# Designing a minibinder against MobC

The target is the plasmid mobilization relaxosome protein MobC from Micrococcus.

Target sequence: MTASTTKSERARRQRTVYSKRLELRLTERQLQLASETAQRLSAIRGKRVTVSDYVRLLIDDGGRGLVQRLERISQSPAGTLTQADADRVVAALQEVRDEVRRVGHNVNQMTVRAHQAKQVVDDLDEVKASLSQIDAHVLDAAKTFLGYEGTDEDEG

Starting binder sequence: MAKKLNKKNWSKEEIKEFDKIAIEVVKLLVKTYLRAKAIADALKGISGKTKEIKKELKEIQKLNKDIKNGLLENAETEEGKKEIKKLIKEL

Modelled complex:
């Protein structure tokens, strides 16, 4: 049984006043990513999370953690990652290369065959599905080998 | 890929559908390359593997570029061409 915060402690939580201003110029991609993340957070919380709210969360909770993760990754000596781990990552990259090469062959075959639109569109849908599987595999390898702690483990 | 699909007998709807799916494929190619690059960057400095990792990343980048350009050459709608060009410019 977790004793919740006492009533007097909760009643003392005031609305936060934001007395300082920061203006950021963002690329279109950066703004899109921030907006999408805020939208997902809104859905999780059941109330609106603005882009500004999301940036504040990053400052409060995420910025130091990100630096720690990047420093940990950049400071991994060869002895921390085993040669077997490195060999597995190289093999994974080689698998990605081979799958992308196969996609390129399939796209080239579509143009050589000069077929009906439905067949070309169906073939391209299969390429899309294959790339989605490759992307998921690469992400999983990155989480496993780079020490990224998968938080939710929601695999599609 | 300089080869072109013969779309003489395609309807306008079929042309649009190709461009829509081509955009989705290009997005996945960009995403896959960026993740492969992140893996390669995180492993820099591992003795004996740096050259091999760079070789594989370069080959993935080359294959990826060829596919994206081939899809751009076969996109016919202005919206499709514009979106694919934008995605190619993003890393």
């Amino acid at each position: 049984m977790t004793a919740s915060t006492t009533k007097s402690e909760r009643a003392r939580r005031q609305r936060t006043v934001y007395s300082k201003r920061l203006e950021l110029r963002l690329t279109e991609r950066q703004l899109q990513l921030a907006s999408e993340t805020a939208q997902r957070l809104s859905a999780i919380r059941g109330k609106r999370v603005t882009v500004s709210d999301y940036v504040r969360l990053l400052i409060d909770d995420g910025g130091r953690g990100l630096v720690q993760r990047l420093e940990r990754i950049s400071q991994s000596p060869a002895g921390t990652l085993t040669q077997a781990d490195a060999d597995r990552v190289v093999a994974a990259l080689q698998e990605v290369r081979d799958e992308v090469r196969r996609v390129g062959h399939n796209v080239n075959q579509m143009t050589v065959r000069a077929h009906q639109a439905k067949q070309v569109v169906d073939d391209l849908d299969e390429v899309k599905a294959s790339l989605s599987q490759i992307d998921a595999h690469v992400l999983d390898a990155a989480k496993t080998f780079l020490g990224y702690e998968g938080t939710d483990e929601d695999e599609g | 890929m300089a080869k072109k699909l013969n779309k003489k007998n395609w309807s306008k709807e079929e042309i649009k559908e190709f461009d829509k799916i081509a955009i989705e494929v290009v997005k996945l190619l960009v995403k896959t390359y960026l993740r492969a690059k992140a893996i390669a960057d995180a492993l820099k400095g591992i003795s004996g593997k740096t050259k091999e990792i760079k070789k594989e990343l370069k080959e993935i980048q080359k294959l990826n570029k060829d596919i994206k350009n081939g899809l751009l050459e076969n996109a016919e709608t202005e919206e499709g061409k514009k979106e694919i060009k934008k995605l190619i410019k993003e890393l």

All structures and binding effects described here are computed predictions, and none has been measured.

## The N-terminal loop and helix 1

Design 1 changes the starting binder from L to Q at position 5 and from I to Q at position 21. Here's the takeaway: predicted binding deteriorates sharply. Originally, L5 in the binder's N-terminal loop rests against target T111 and V120, while I21 in helix 1 meets target V121 and L124. The variant has no reliable bound arrangement. Polar amides probably suit this largely nonpolar surface poorly, though either substitution could be responsible. The starting binder remains the parent, the best design so far.

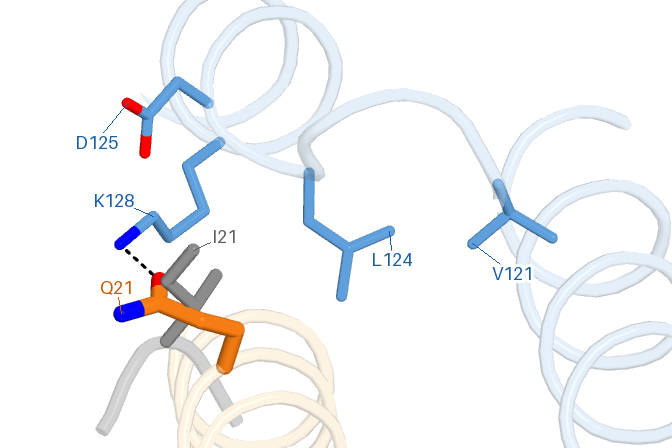
I to Q at position 21, with the old side chain gray, the new one orange, and target V121, L124, D125 and K128 blue. Each close-up shows one of several predicted models, with close polar atoms joined by dashes; some don't hold up in repeat predictions, and the text doesn't count them.

Design 2 combines A to K at position 2 with T to I at position 32. With the parent as the baseline, the pair greatly raises predicted affinity. A2 has no stable partner, whereas K2 makes a backbone hydrogen bond to target N108. In helix 1, T32 only grazes target V96, L131, I134 and D135, while I32 settles against the last three. Binder M1 also gains contact with target T111. Replacing a hydroxyl with more hydrocarbon plausibly fills a hydrophobic patch, but the credit belongs to the pair. Both substitutions carry forward in the new parent.

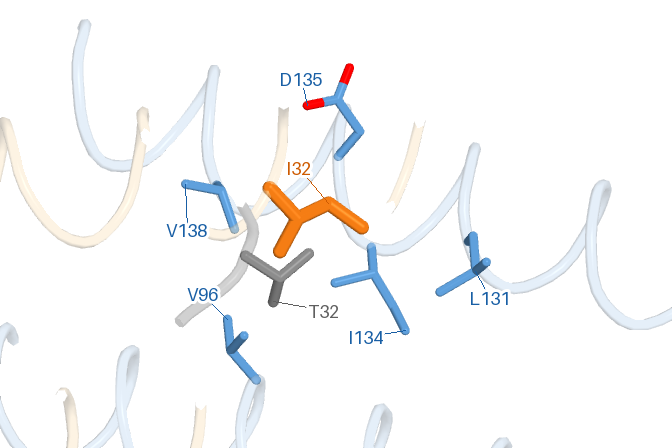
T to I at position 32, with target V96, L131, I134, D135 and V138.

## Helix 2 and the connecting loop

Design 3 makes K to H at position 4 and L to I at position 63. Following these substitutions, the binder is predicted to bind about as strongly as before. Either loop residue only brushes target T111. In helix 2, I63 keeps leucine's contacts with target V100 and R101, but both it and binder E56 stop packing against target R97. That loss appears tolerable, and the parent stays.

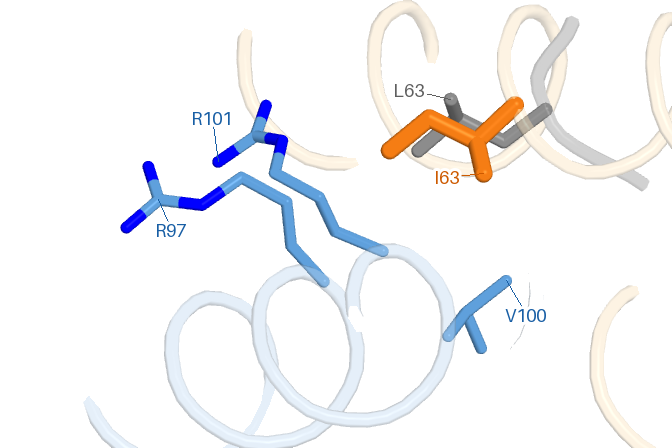
L to I at position 63, beside target R97, V100 and R101.

Design 4 puts I to K at position 46, in the loop between the helices. Relative to the parent, it is predicted to bind worse. K46 retains isoleucine's contact with target L81 and adds a hydrogen bond to the backbone of target I73, but the binder sits differently. A new hydrogen bond need not help when the overall arrangement shifts with it.

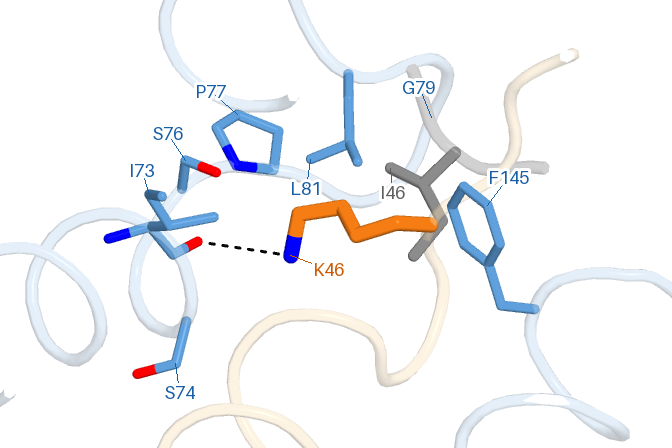
I to K at position 46, with the old binder laid onto the new pose, near target I73, L81 and F145.

## Along helix 1 and the loop before it

Design 5 pairs W to Q at position 10 with V to L at position 25. When these are modeled, the complex is severely destabilized. In the parent, the loop's W10 lies against target Q116, A117 and V120, and helix 1's V25 meets target V127 and K128. The variant cannot be placed with confidence. Losing the broad indole ring is a plausible cause, although leucine's different shape may contribute.

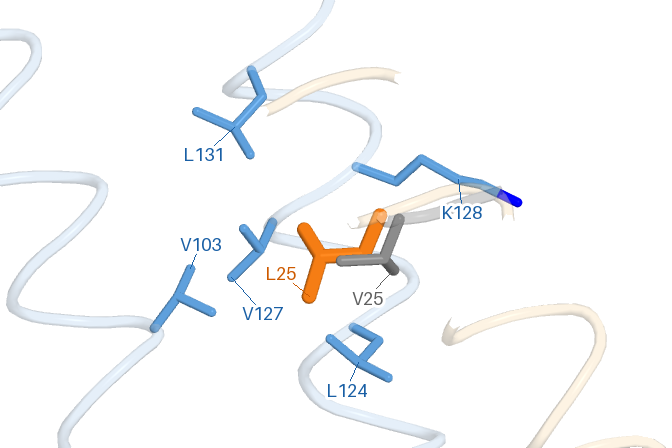
V to L at position 25, among target L124, V127, K128 and L131.

Design 6 makes K to Q at position 2 and L to Q at position 34. The way I see it, this is a loss for predicted binding. The backbone hydrogen bond from position 2 to target N108 fades to a glancing contact, and position 34 in helix 1 loses its light touch on target A43. Binder N6 gains a backbone hydrogen bond to target H115, apparently without compensating. The two effects cannot be separated.

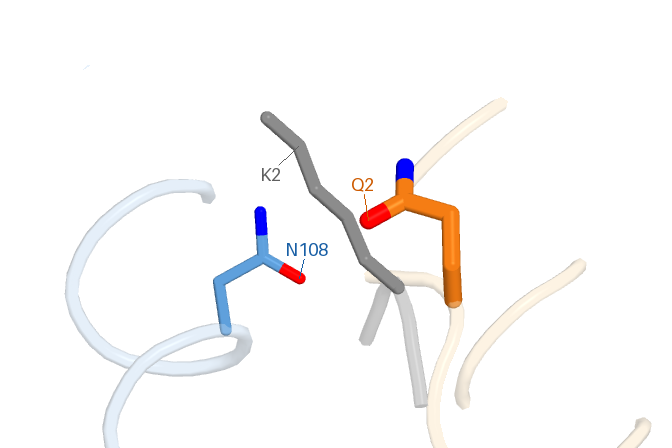
K to Q at position 2, beside target N108.

Design 7 combines I to H at position 32 with I to L at position 39. The takeaway is that predicted binding deteriorates greatly. H32 keeps target I134 and D135 but loses L131, while L39 trades target A142 and L146 for V89. Binder R35, K49 and L63 also lose some packing. A polar ring may suit the patch around target L131 poorly, or altered branching at position 39 may disturb the fit of helix 1.

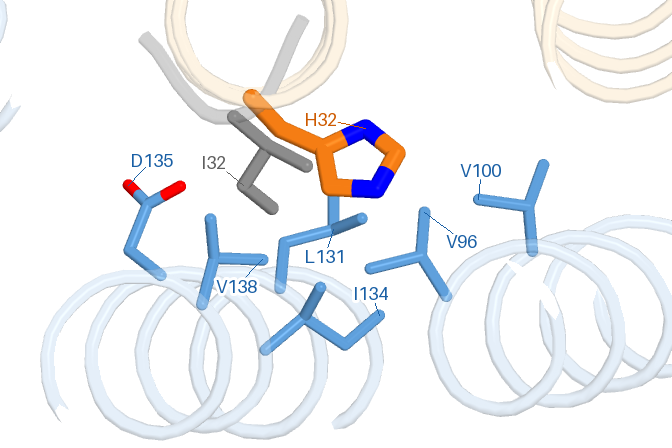
I to H at position 32, with target V96, L131, I134 and D135.

Design 8 changes L to K at position 28 in helix 1. Against the parent baseline, this lowers predicted affinity. Lysine preserves leucine's contacts with target K128 and L131 and adds a hydrogen bond to target S132, while binder R35 loses packing against target D135. Placing a positive charge beside a target lysine and leucine probably costs more than the hydrogen bond returns.

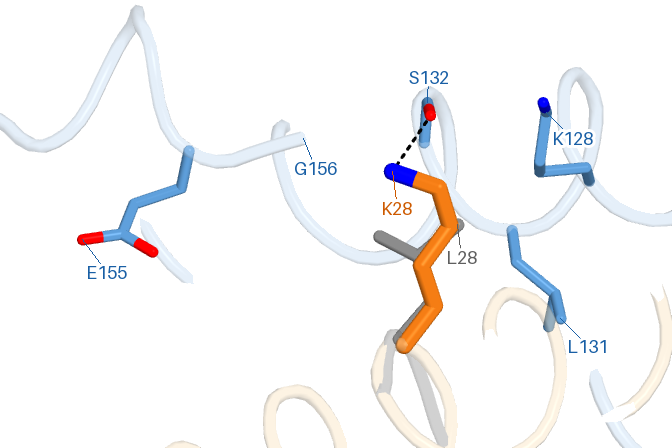
L to K at position 28, near target K128, L131 and S132.

Design 9 makes L to I at position 5 and I to Y at position 32. Following both, expected binding is about as strong as before. I5 keeps target V120 and exchanges T111 for H115. Y32 gives up target L131, keeps I134 and D135, and reaches V96, V100 and V138. Binder V25 gains packing, while R35 and A42 lose some. An aromatic ring apparently fits at position 32, but the pair is not carried forward.

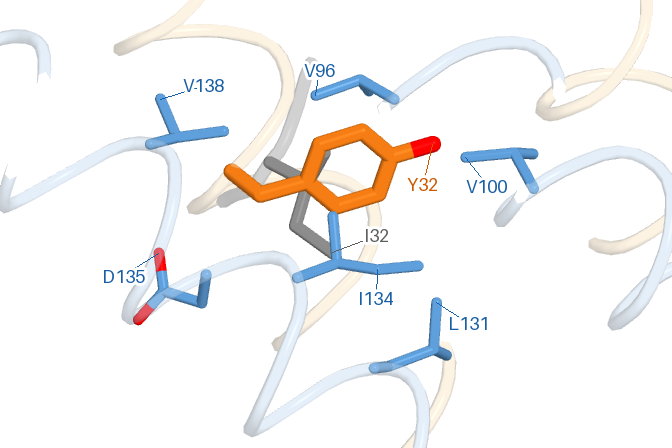
I to Y at position 32, among target V96, V100, L131, I134 and V138.

Design 10 changes F to E at position 18. Relative to the parent, it is expected to bind far worse. F18 in helix 1 covers target V120 and L124, and with glutamate no dependable complex emerges. This substitution stands alone, so the loss traces to position 18. The likely reason is that a carboxylate is costly to bury against hydrocarbon side chains.

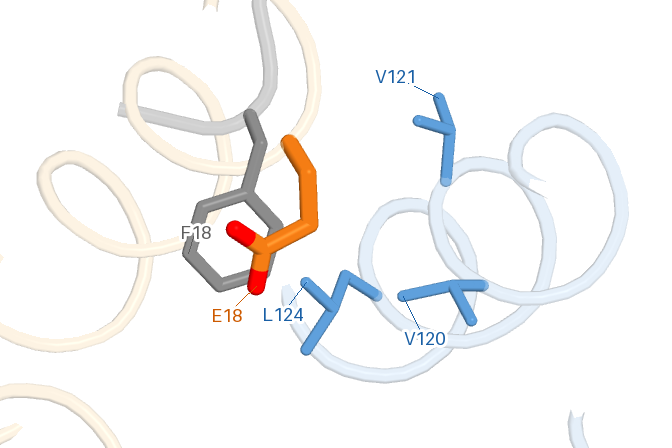
F to E at position 18, facing target V120, V121 and L124.

Design 11 pairs V to I at position 25 with K to P at position 49. When they are modeled, the stability of the complex is essentially unaffected. I25 adds target L124 and L131 to valine's contacts with V127 and K128. In the connecting loop, P49 still meets target V90 but lacks lysine's salt bridge to target D87. A gain and a loss may cancel, or both may be minor. The parent stays.

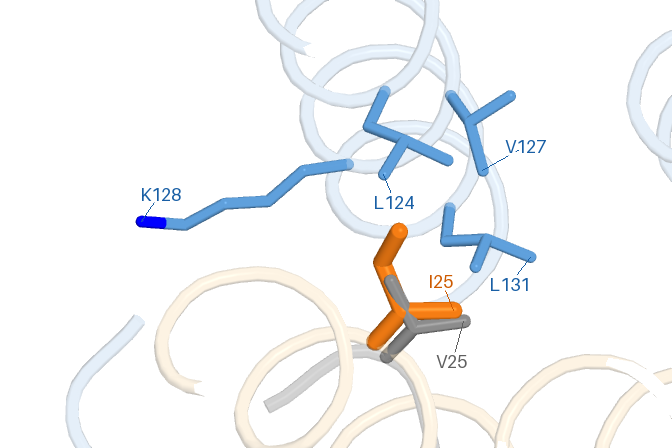
V to I at position 25, with target L124, V127, K128 and L131.

## Where the helices face target V100 and V103

Design 12 changes L to F at position 29 in helix 1. I read this as a loss for predicted binding. The ring keeps leucine's contact with target L131 and reaches target V100, but binder I67 loses contact with target V103. Extra bulk on one helix may push its neighbor out of place.

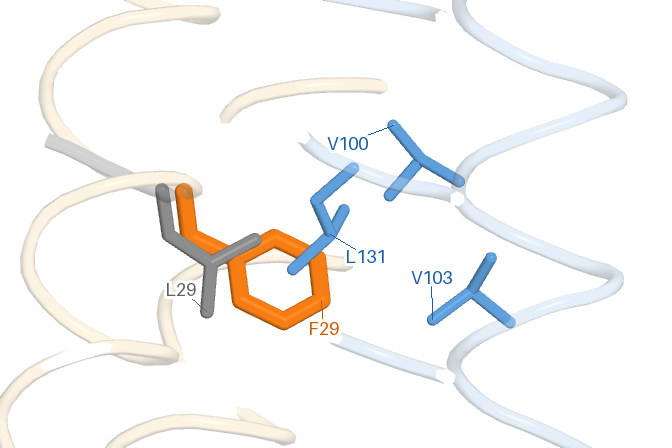
L to F at position 29, beside target V100, V103 and L131.

Design 13 makes I to V at position 67 in helix 2. The takeaway here is that predicted binding holds steady. I67 sits against target V103 and G104, whereas the shorter valine only skims them, along with V100 and V107. Binder K3 gains contact with target T111, while binder V25 and A42 lose some packing. A smaller hydrophobic side chain seems sufficient, though the parent keeps isoleucine.

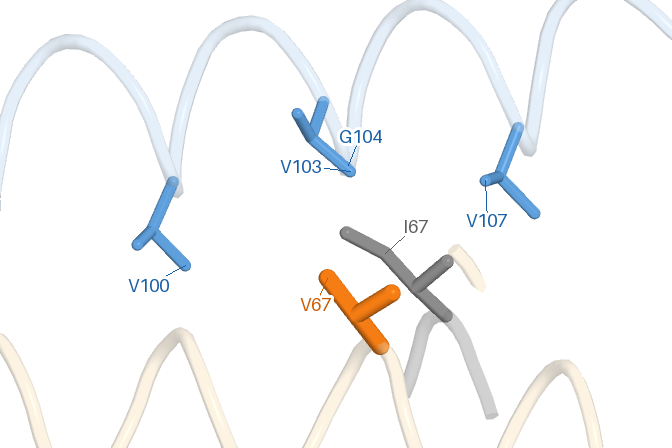
I to V at position 67, with target V100, V103, G104 and V107.

Design 14 makes I to G at position 67. With the parent as the baseline, computed affinity falls steeply. Glycine holds no lasting contact with target V103, G104 or any other target residue. Elsewhere, binder I53 gains target V89, and binder R35 loses packing against target D135. Since valine is tolerated, the position probably needs some nonpolar bulk, and glycine's flexibility may also weaken helix 2.

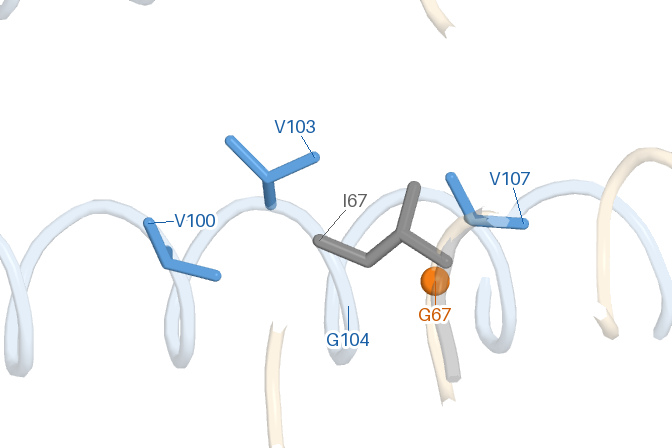
I to G at position 67, with target V100, V103, G104 and V107.

## Across the helical face and its edges

Design 15 combines F to N at position 18 with I to V at position 60. Following these substitutions, the binder is predicted to bind far more weakly. In the parent, F18 meets target V120 and L124, and I60 in helix 2 meets target V96 and R97. The variant finds no convincing placement. The resemblance to design 10 suggests that losing the phenyl ring is the main problem, though V60 is not tested alone.

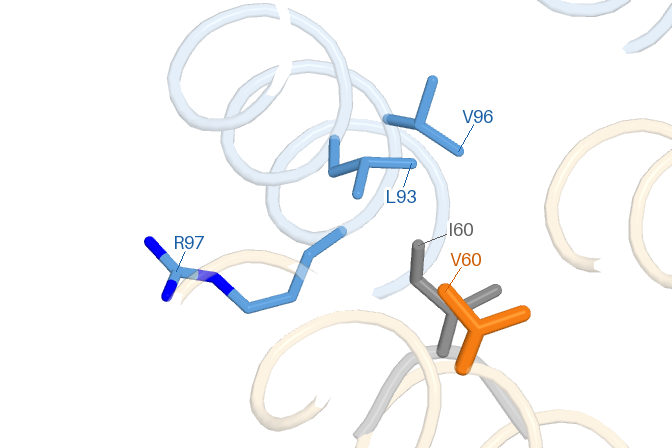
I to V at position 60, with the variant laid onto the parent's pose, near target L93, V96 and R97.

Design 16 changes K to Q at position 37 in helix 1. Relative to the parent, it is predicted to bind much worse. K37 lies near target R40, another positive charge, and Q37 makes only faint contact with that arginine. Removing a repulsion would ordinarily help, so the contacts do not explain this result.

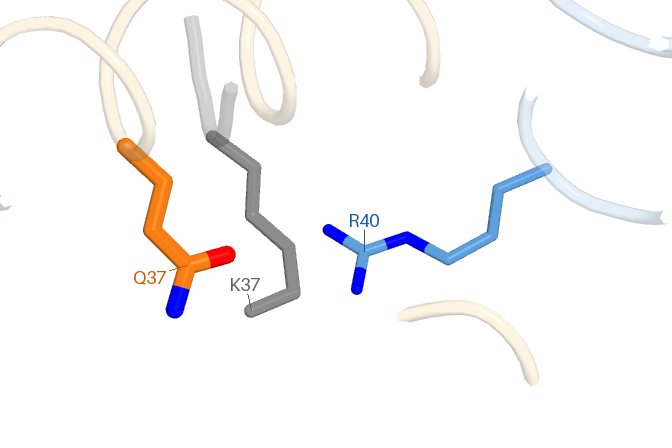
K to Q at position 37, beside target R40.

Design 17 pairs R to K at position 35 with A to L at position 42, both in helix 1. In the model, the complex is strongly destabilized. The parent's R35 lies along target D135, V138 and L139 and forms salt bridges with D135 and D154, while its A42 meets target L146. No trustworthy bound structure remains. Lysine may fail to reproduce arginine's broad, branched hydrogen bonding, or leucine may crowd a site suited to alanine.

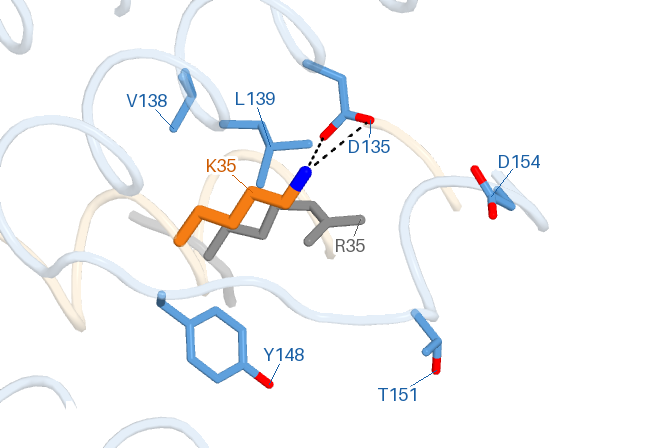
R to K at position 35, among target D135, V138, L139 and D154.

Design 18 changes K to N at position 3 in the N-terminal loop. As I see it, this is a gain for predicted binding. K3 lightly contacts target T111, and N3 does the same with T111 and V112. Far away, binder S47 gains contact with target Q83. These small differences do not clearly explain the improvement. The substitution is kept.

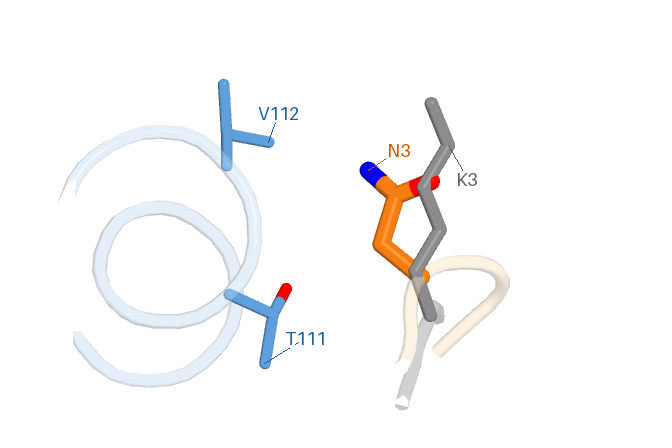
K to N at position 3, near target T111 and V112.

## The whole interface

Design 18 is the best overall and is predicted to bind far better than the starting binder. It carries A to K at position 2, K to N at position 3 and T to I at position 32.

Final binder sequence: MKNKLNKKNWSKEEIKEFDKIAIEVVKLLVKIYLRAKAIADALKGISGKTKEIKKELKEIQKLNKDIKNGLLENAETEEGKKEIKKLIKEL

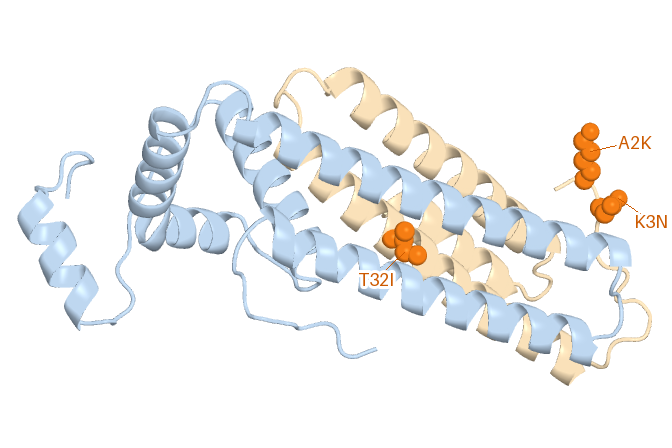
The final complex, with the target pale blue, the binder pale orange, and side chains that differ from the start as orange spheres.

The predictions favor a long hydrophobic stripe on the binder. F18, against target V120 and L124, has the clearest support in helix 1. Leucines are favored at positions 28 and 29, and a sizable, mostly nonpolar residue at position 32, although that position changes only in pairs. On helix 2, position 67 needs a side chain such as isoleucine or valine facing target V103 and G104. Paired substitutions also suggest keeping binder L5, W10, I21 and I39, with less certainty about each.

Around this stripe, the predictions favor binder R35 reaching target D135 and D154 together with a small A42, as well as K2 and N3 in the loop, I46 between the helices, and K37 despite its unexplained role. They disfavor charged or polar side chains in the hydrophobic stripe, a bulky ring at position 29 and glycine at position 67. An added contact is not enough: the models favor substitutions that also preserve the surrounding fit against MobC.